Client: The target is TusB, a sulfurtransferase complex subunit from Corallincola.

Target sequence: MKPLIILSEPLPAATATSLPSDSTLLLRAEACLMLHQPDQYAWLTQHSGECLVLADDATARGVRSGSQDFHLITMDEMVDLTLTHQPVISW

Starting minibinder: DVEVSLERKGNSYEITIKFKKLKDYYKALDLMNELADEFGQPIYANFKRIEGELIPYYSTIIEIPIKEGEENMEEKIKKIIEEFVKEVESN

Folding the sequences together gives this model.
């Protein structure tokens, strides 16, 4: 199974270089703020695996659905991800 | 309502959490993030749905590698677990 990387806080590009390249990323909580600063967090678009965003957390932080660069998911979908990915990693 | 155990297995601490409510699932993710912040390292877990007797429940096993030079690591983990249990039981 692919790893699932859960980010709960913004992650600097220098630290992101250590992420497994084939992992699925889930942005939740404060990590969703990275979507407001695409130049600073351009590494997100360079990640080869899927990049998913917890919709409720993004909406609470003013992230609108006008962008097509990320996939918004529900909390039920997040639970399914944790059950279908191994390991689940809090970075 | 929630069952939590802590065990040292070889070169790791292992936290086992069993819970029945989906909302407590999110708090397990918060626990993982708090552990990652406390020890400055990624925290790994495996989640499963257990087809139990009357009601299915969720189980997660969180593995924390023992960090060289970290004094009182077990005590810090226990304190974080106590706060997690309080939060789960207060909701």
């Amino acid at each position: 199974m692919k790893p699932l990387i859960i980010l709960s806080e913004p992650l600097p590009a220098a630290t992101a270089t250590s992420l497994p390249s084939d992992s699925t990323l889930l942005l939740r909580a404060e990590a969703c703020l990275m979507l407001h600063q695409p130049d600073q967090y351009a590494w997100l678009t360079q990640h080869s695996g899927e990049c998913l965003v917890l919709a409720d957390d993004a909406t609470a932080r003013g992230v609108r659905s006008g962008s097509q660069d990320f996939h918004l998911i529900t909390m039920d979908e997040m639970v399914d991800l944790t059950l279908t990915h191994q390991p689940v990693i809090s970075w | 309502d929630v069952e939590v155990s802590l065990e040292r297995k070889g070169n790791s601490y292992e936290i086992t959490i069993k819970f029945k409510k989906l909302k407590d699932y999110y708090k397990a993710l918060d626990l993982m993030n708090e552990l990652a912040d406390e020890f400055g390292q990624p925290i790994y877990a495996n989640f499963k749905r257990i087809e139990g007797e009357l009601i299915p429940y969720y189980s997660t096993i969180i593995e924390i590698p023992i960090k060289e030079g970290e004094e009182n690591m077990e005590e810090k983990i226990k304190k974080i677990i106590e706060e997690f249990v309080k939060e789960v039981e207060s909701n």

Consultant: Every structure and outcome here is a computed prediction, with no experiment behind it.

Client: The first step puts isoleucine in place of the binder's Gln41, a loop residue with no steady target contact. Does this variant hold on more tightly?

Consultant: Seemingly not; its predicted grip stays similar. Ile41 only grazes target Ser90, probably too little contact to matter. The starting design remains the reference, the best so far, on which each change is made.

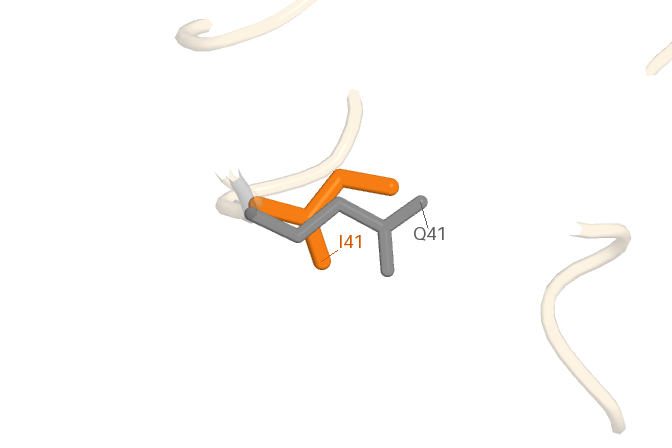
Isoleucine in place of Gln41, old side chain gray and new orange, with no target residue (blue when shown) near enough to draw. Only one of the repeated predictions is pictured each time, with dashes for its possible hydrogen bonds; some don't hold up in repeat predictions, and the text doesn't count them.

Client: Next is glutamate in place of Met32, which sits in the binder's first helix against target Val88, Ile89 and Ser90. Stronger or weaker than the reference?

Consultant: Far weaker in the prediction, with no reliable bound arrangement. The likely cause is the cost of burying a charge against a largely nonpolar patch.

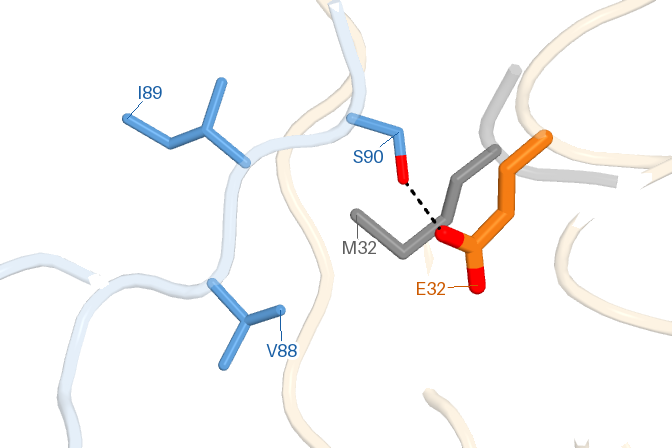
Glutamate in place of Met32, with target Val88, Ile89 and Ser90.

Client: In the binder's third strand, Phe47 rests on target Thr82 and Val88, and Arg49 on target Leu83. Do serine in place of Phe47 and phenylalanine in place of Arg49 damage the interface?

Consultant: Yes, predicted binding suffers greatly. Ser47 only skims target Thr82 and Leu83, and Phe49 hardly reaches that leucine. Losing the ring at 47 may leave a hollow, but the two effects cannot be separated.

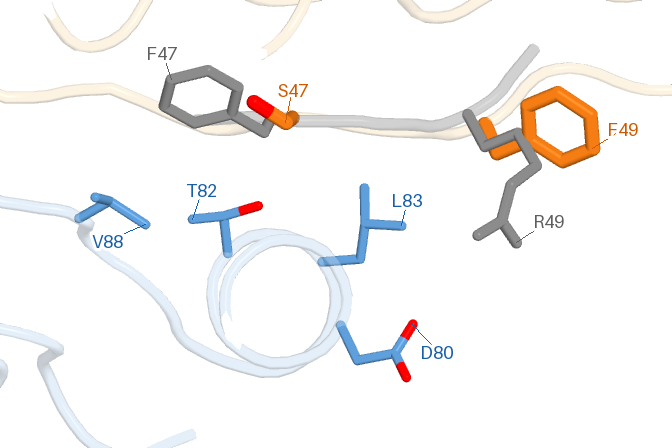
Serine in place of Phe47 and phenylalanine in place of Arg49, with target Thr82, Leu83 and Val88.

Client: The binder's Gly40 lies in a loop, without lasting target contact. Does lysine in its place tighten the hold?

Consultant: Apparently not; the modelled grip is much the same. Lys40 finds no steady partner either and presumably faces solvent. The reference stays.

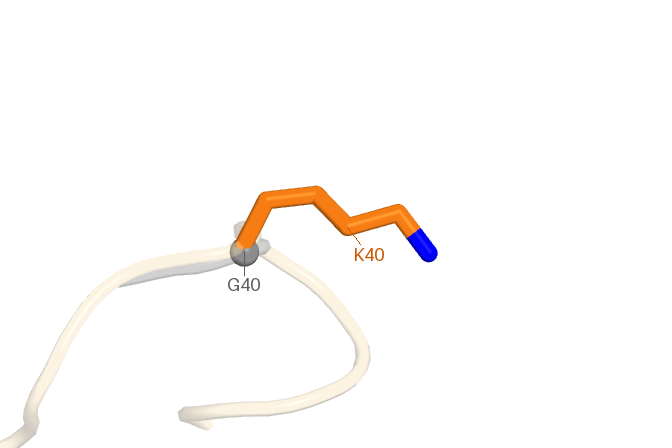
Lysine in place of Gly40, with no target residue near enough to draw.

Client: What about glutamine in place of Pro42, a binder loop residue lying against target Trp91? Stronger or weaker?

Consultant: Weaker, as computed. Gln42 still meets that tryptophan, but binder Leu22 loses target Val79. Proline's rigidity may help position the binder.

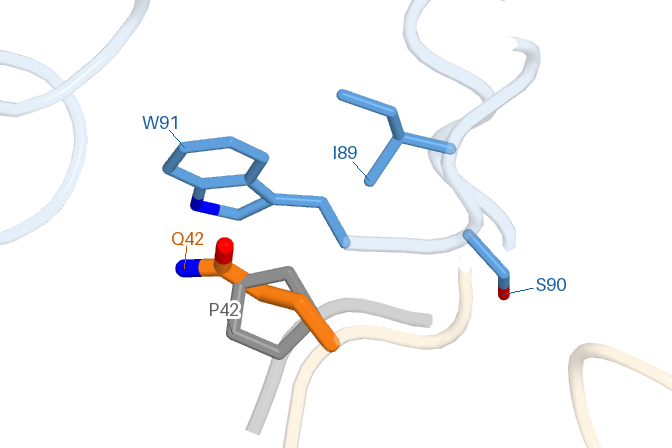
Glutamine in place of Pro42, with target Ile89, Ser90 and Trp91.

Client: In the binder's first helix, Tyr26 contacts target Met75 and Met78, while Asp37 sits near the like-charged target Glu9. Is the interface harmed by tryptophan in place of Tyr26 with histidine in place of Asp37?

Consultant: Yes, binding is expected to suffer. Trp26 keeps only target Met75, His37 brushes target Glu9, and binder Asn33 loses its packing against target Ser8. The larger ring may fit poorly, outweighing any relief of repulsion, though either change could be responsible.

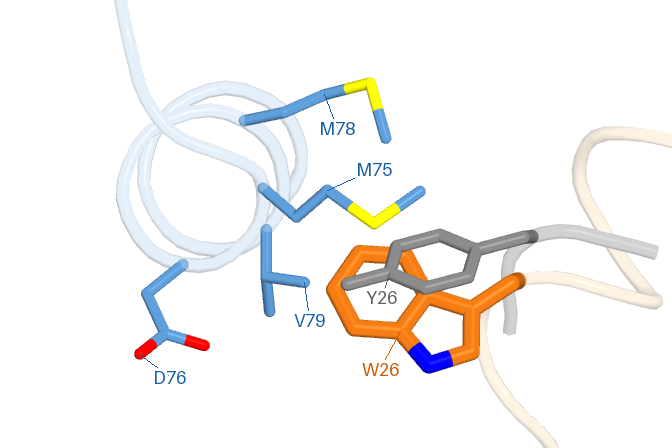
Tryptophan in place of Tyr26, with target Met75, Met78 and Val79.

Client: In that same helix, take glutamate in place of Asp30, which forms a salt bridge with target Arg28, and asparagine in place of Met32, which lies on target Val88 through Ser90. Is the hold tighter?

Consultant: Seemingly not; the predicted grip loosens sharply. Glu30 keeps the bridge, but Asn32 scarcely reaches target Ser90. Binder Leu29 loses target Ile6, and binder Asn33 trades its hydrogen bond with target Ser90 for one with Ser8. As with glutamate at 32, lost nonpolar packing is the suspect, although this pair does not isolate it.

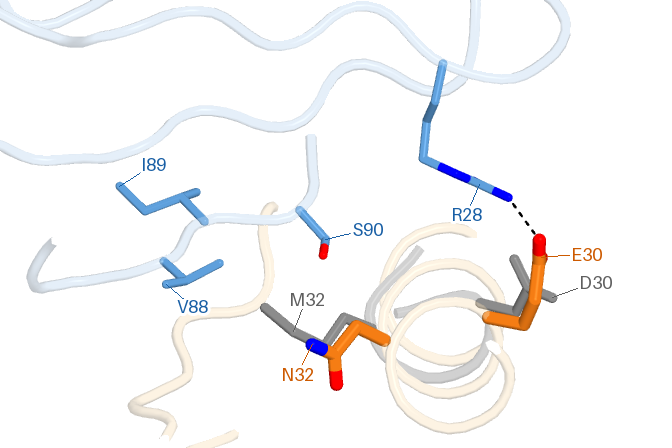
Asparagine in place of Met32 and glutamate in place of Asp30, with target Arg28, Val88, Ile89 and Ser90.

Client: Still in that helix, consider isoleucine in place of Tyr26, which contacts target Met75 and Met78, and glutamine in place of Ala36, which just grazes target Ser90 and Trp91. Stronger or weaker?

Consultant: Stronger, by prediction, so both changes enter the reference. Ile26 keeps both methionines. Gln36 hydrogen-bonds to target Ser90 and the backbone of target Trp91, and packs against that tryptophan. Binder Leu22 and Tyr58 pick up target Met75 and Val79 respectively, while binder Asn33 loses its bond to target Ser90. Glutamine plausibly spans a gap alanine cannot, but this step cannot assign credit.

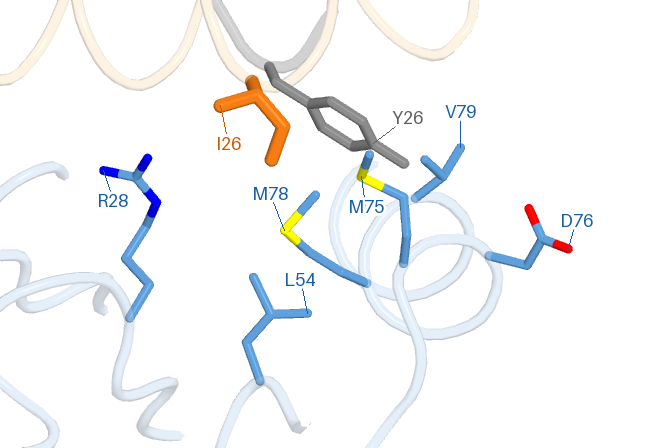
Isoleucine in place of Tyr26, with target Met75, Met78 and Val79.

Client: The neighbouring binder residue, Tyr25, presses on target Val79 and Thr82 and hydrogen-bonds to the threonine. Can you tell me whether arginine in its place damages the interface?

Consultant: Yes, modelled binding declines. Arg25 retains only target Val79, and several other helix contacts go, though binder Ile26 also reaches that valine. A flexible, charged chain probably cannot replace both tyrosine's flat ring and its hydroxyl.

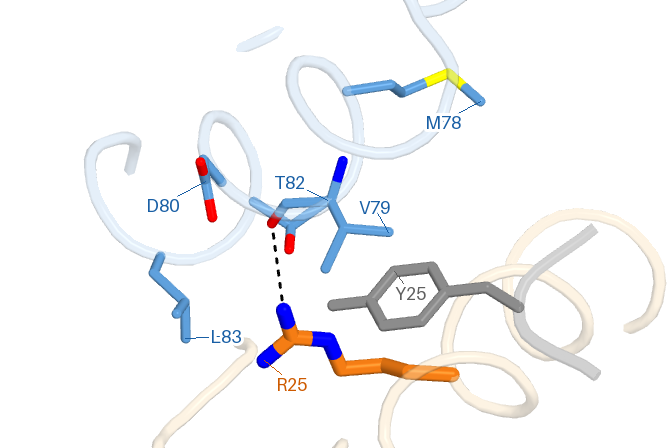
Arginine in place of Tyr25, with target Val79, Thr82 and Leu83.

Client: Asn46, in the binder's third strand, touches and hydrogen-bonds to target Gln86. Does histidine in its place hold on more tightly?

Consultant: It seems not; the computed grip loosens. His46 keeps both interactions, while binder Tyr58 loses target Val79. The local contacts do not explain the decline.

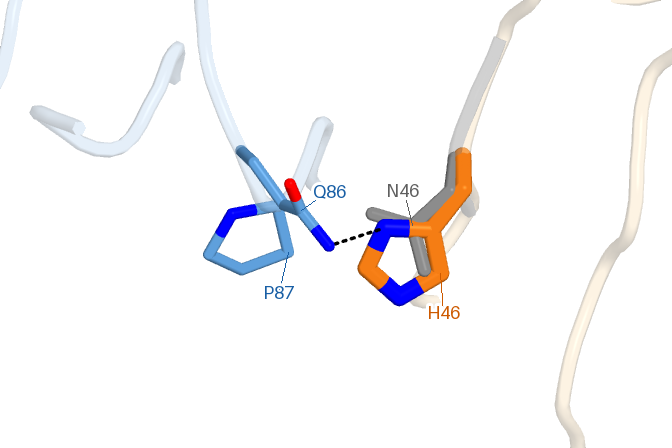
Histidine in place of Asn46, with target Gln86 and Pro87.

Client: Binder Gln36 bonds to target Ser90 and Trp91, and Ala45, in the binder's third strand, pairs backbone to backbone with target Val88. With methionine in place of Gln36 and glutamine in place of Ala45, is binding stronger or weaker?

Consultant: Much weaker in the model, which finds no dependable placement. Methionine cannot make glutamine's side-chain hydrogen bonds, and Gln45 may crowd the paired strands. Either could contribute.

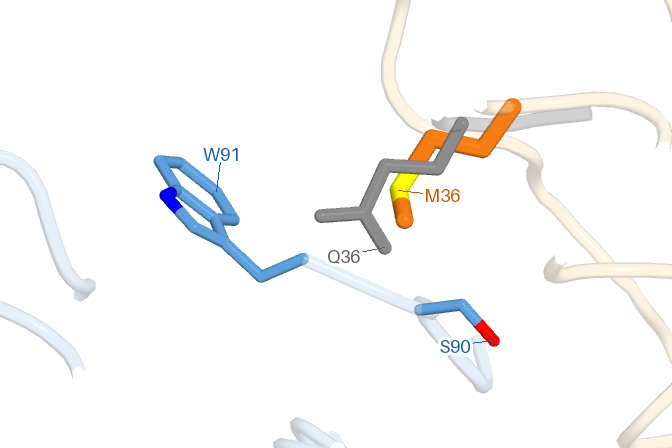
Methionine in place of Gln36, with target Ser90 and Trp91.

Client: Does valine in place of Ala45 alone, at that backbone pairing with target Val88, hurt the interface?

Consultant: Yes, predicted binding suffers severely, again without a trustworthy bound structure. Although the bond involves only backbone, there seems to be little room for a larger side chain, which would also fit the glutamine result.

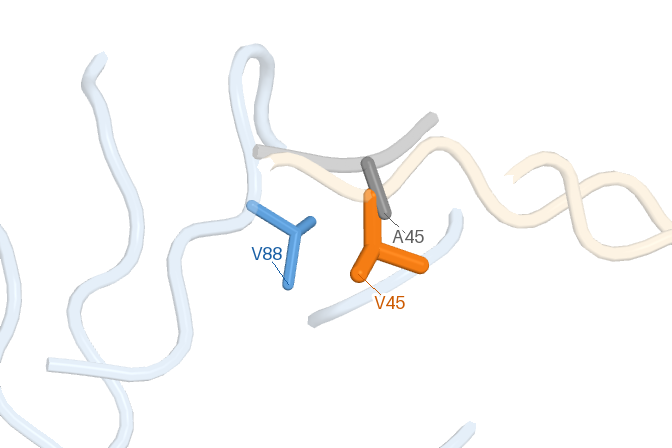
Valine in place of Ala45, with target Val88.

Client: Next come leucine in place of binder Met32, now against target Val88 and Ser90, and lysine in place of binder Gly40, still without steady contact. Is the hold tighter?

Consultant: Seemingly yes, as predicted, and both join the reference. Leu32 rests on target Ser90, while Lys40 has no steady partner. Binder Tyr25 gains target Leu83, binder Leu29 gains target Thr82, and binder Asn33 bonds to target Ser8, though contacts with target Ile6, Met75 and Met78 are lost. Lysine alone made little difference earlier, so leucine may be reseating the helix while keeping the position nonpolar.

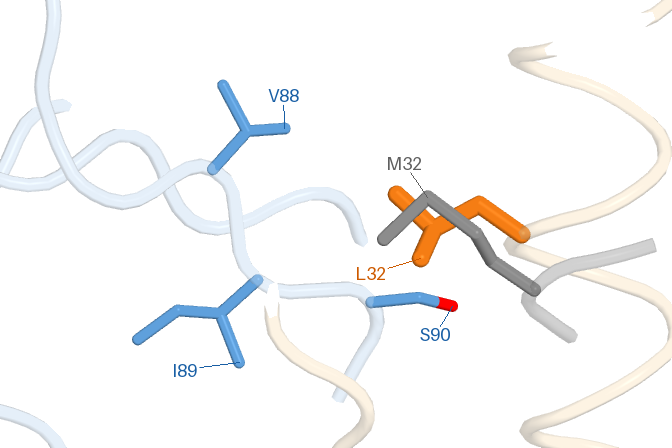
Leucine in place of Met32, with target Val88, Ile89 and Ser90.

Client: Asn33, in the binder's first helix, now hydrogen-bonds to target Ser8 and Ser90. Is the variant with phenylalanine in its place stronger or weaker?

Consultant: Stronger, as modelled, and it becomes the reference. Phe33 lies against target Ile6 and Arg28. Covering nonpolar surface apparently outweighs losing asparagine's bonds, along with binder Asp30's salt bridge, binder Gln36's bond to target Trp91 and binder Leu29's contact with target Thr82.

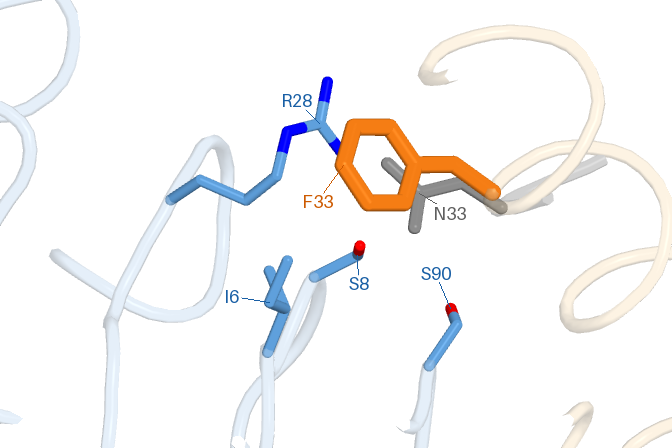
Phenylalanine in place of Asn33, with target Ile6, Ser8, Arg28 and Ser90.

Client: In the binder's loops, Lys20 has no stable target contact and Gln41 now brushes target Ser90. Would valine in place of Lys20 with isoleucine in place of Gln41 do damage?

Consultant: No, binding is expected to hold about level, and the reference stays. Val20 finds no partner and Ile41 merely brushes the same serine, so both seem peripheral.

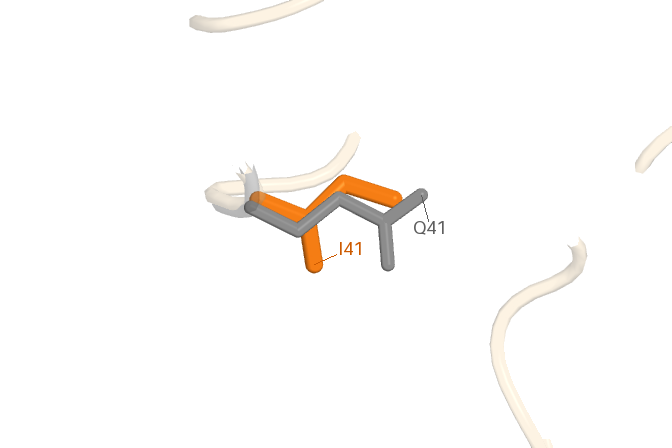
Isoleucine in place of Gln41, with no target residue near enough to draw.

Client: Binder Ile26 now touches only target Met75. Does restoring tyrosine in its place tighten the hold?

Consultant: Seemingly not; the predicted grip stays similar, and isoleucine is kept. Tyr26 contacts target Met75 and Val79 and hydrogen-bonds to target Asp76, but binder Tyr25 loses packing against target Thr82, perhaps offsetting the gain. This hints that Gln36 drove the earlier paired improvement, though the surroundings have since changed.

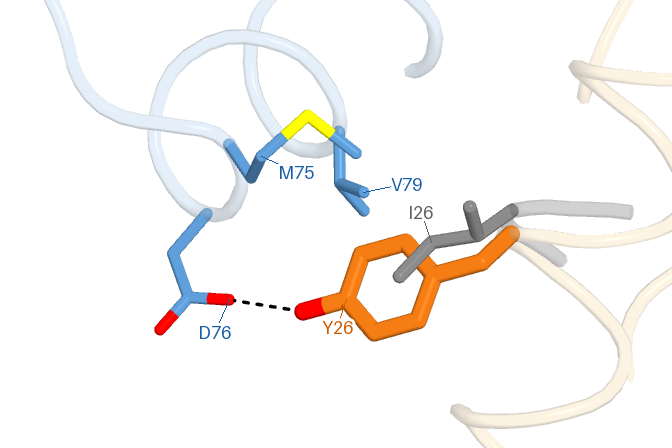
Tyrosine in place of Ile26, with target Met75, Asp76 and Val79.

Client: Which design comes out best overall?

Consultant: The one carrying Ile26, Leu32, Phe33, Gln36 and Lys40. It is predicted to bind far better than the start, with a confidently modelled interface.

Final sequence: DVEVSLERKGNSYEITIKFKKLKDYIKALDLLFELQDEFKQPIYANFKRIEGELIPYYSTIIEIPIKEGEENMEEKIKKIIEEFVKEVESN

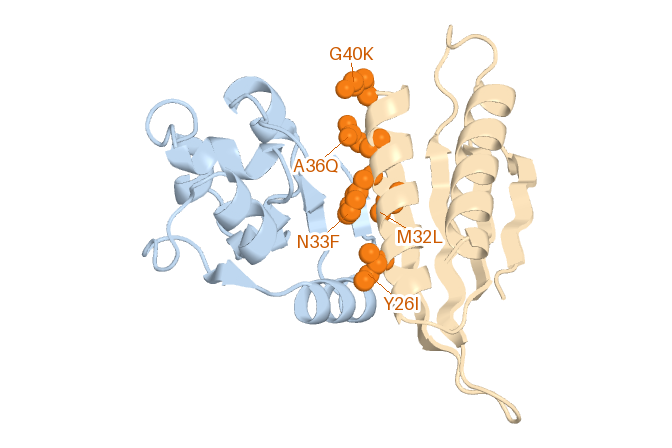
The whole final complex, target pale blue and binder pale orange, with side chains that differ from the start as orange spheres.

Client: What does this target want from a binder?

Consultant: The predictions favor a strand and a helix working together. On the binder's strand, Ile43 and Ala45 pair with the backbone of target Ser90 and Val88, and position 45 should stay small. Asparagine suits 46, beside target Gln86, and a ring at 47 appears useful over target Thr82 and Val88. Just before the strand, proline suits 42, against target Trp91.

On the binder's helix, they favor tyrosine at 25 against target Val79, Thr82 and Leu83, and isoleucine or tyrosine at 26 against target Met75. Further along, they favor a nonpolar residue such as leucine at 32, phenylalanine at 33 over target Ile6 and Arg28, and probably glutamine at 36 beside target Ser90 and Trp91.

The changes tried at binder loop positions 20, 40 and 41 seem to matter little. The predictions argue against charged or polar residues at 32, extra bulk at 45, arginine at 25, glutamine at 42 and histidine at 46.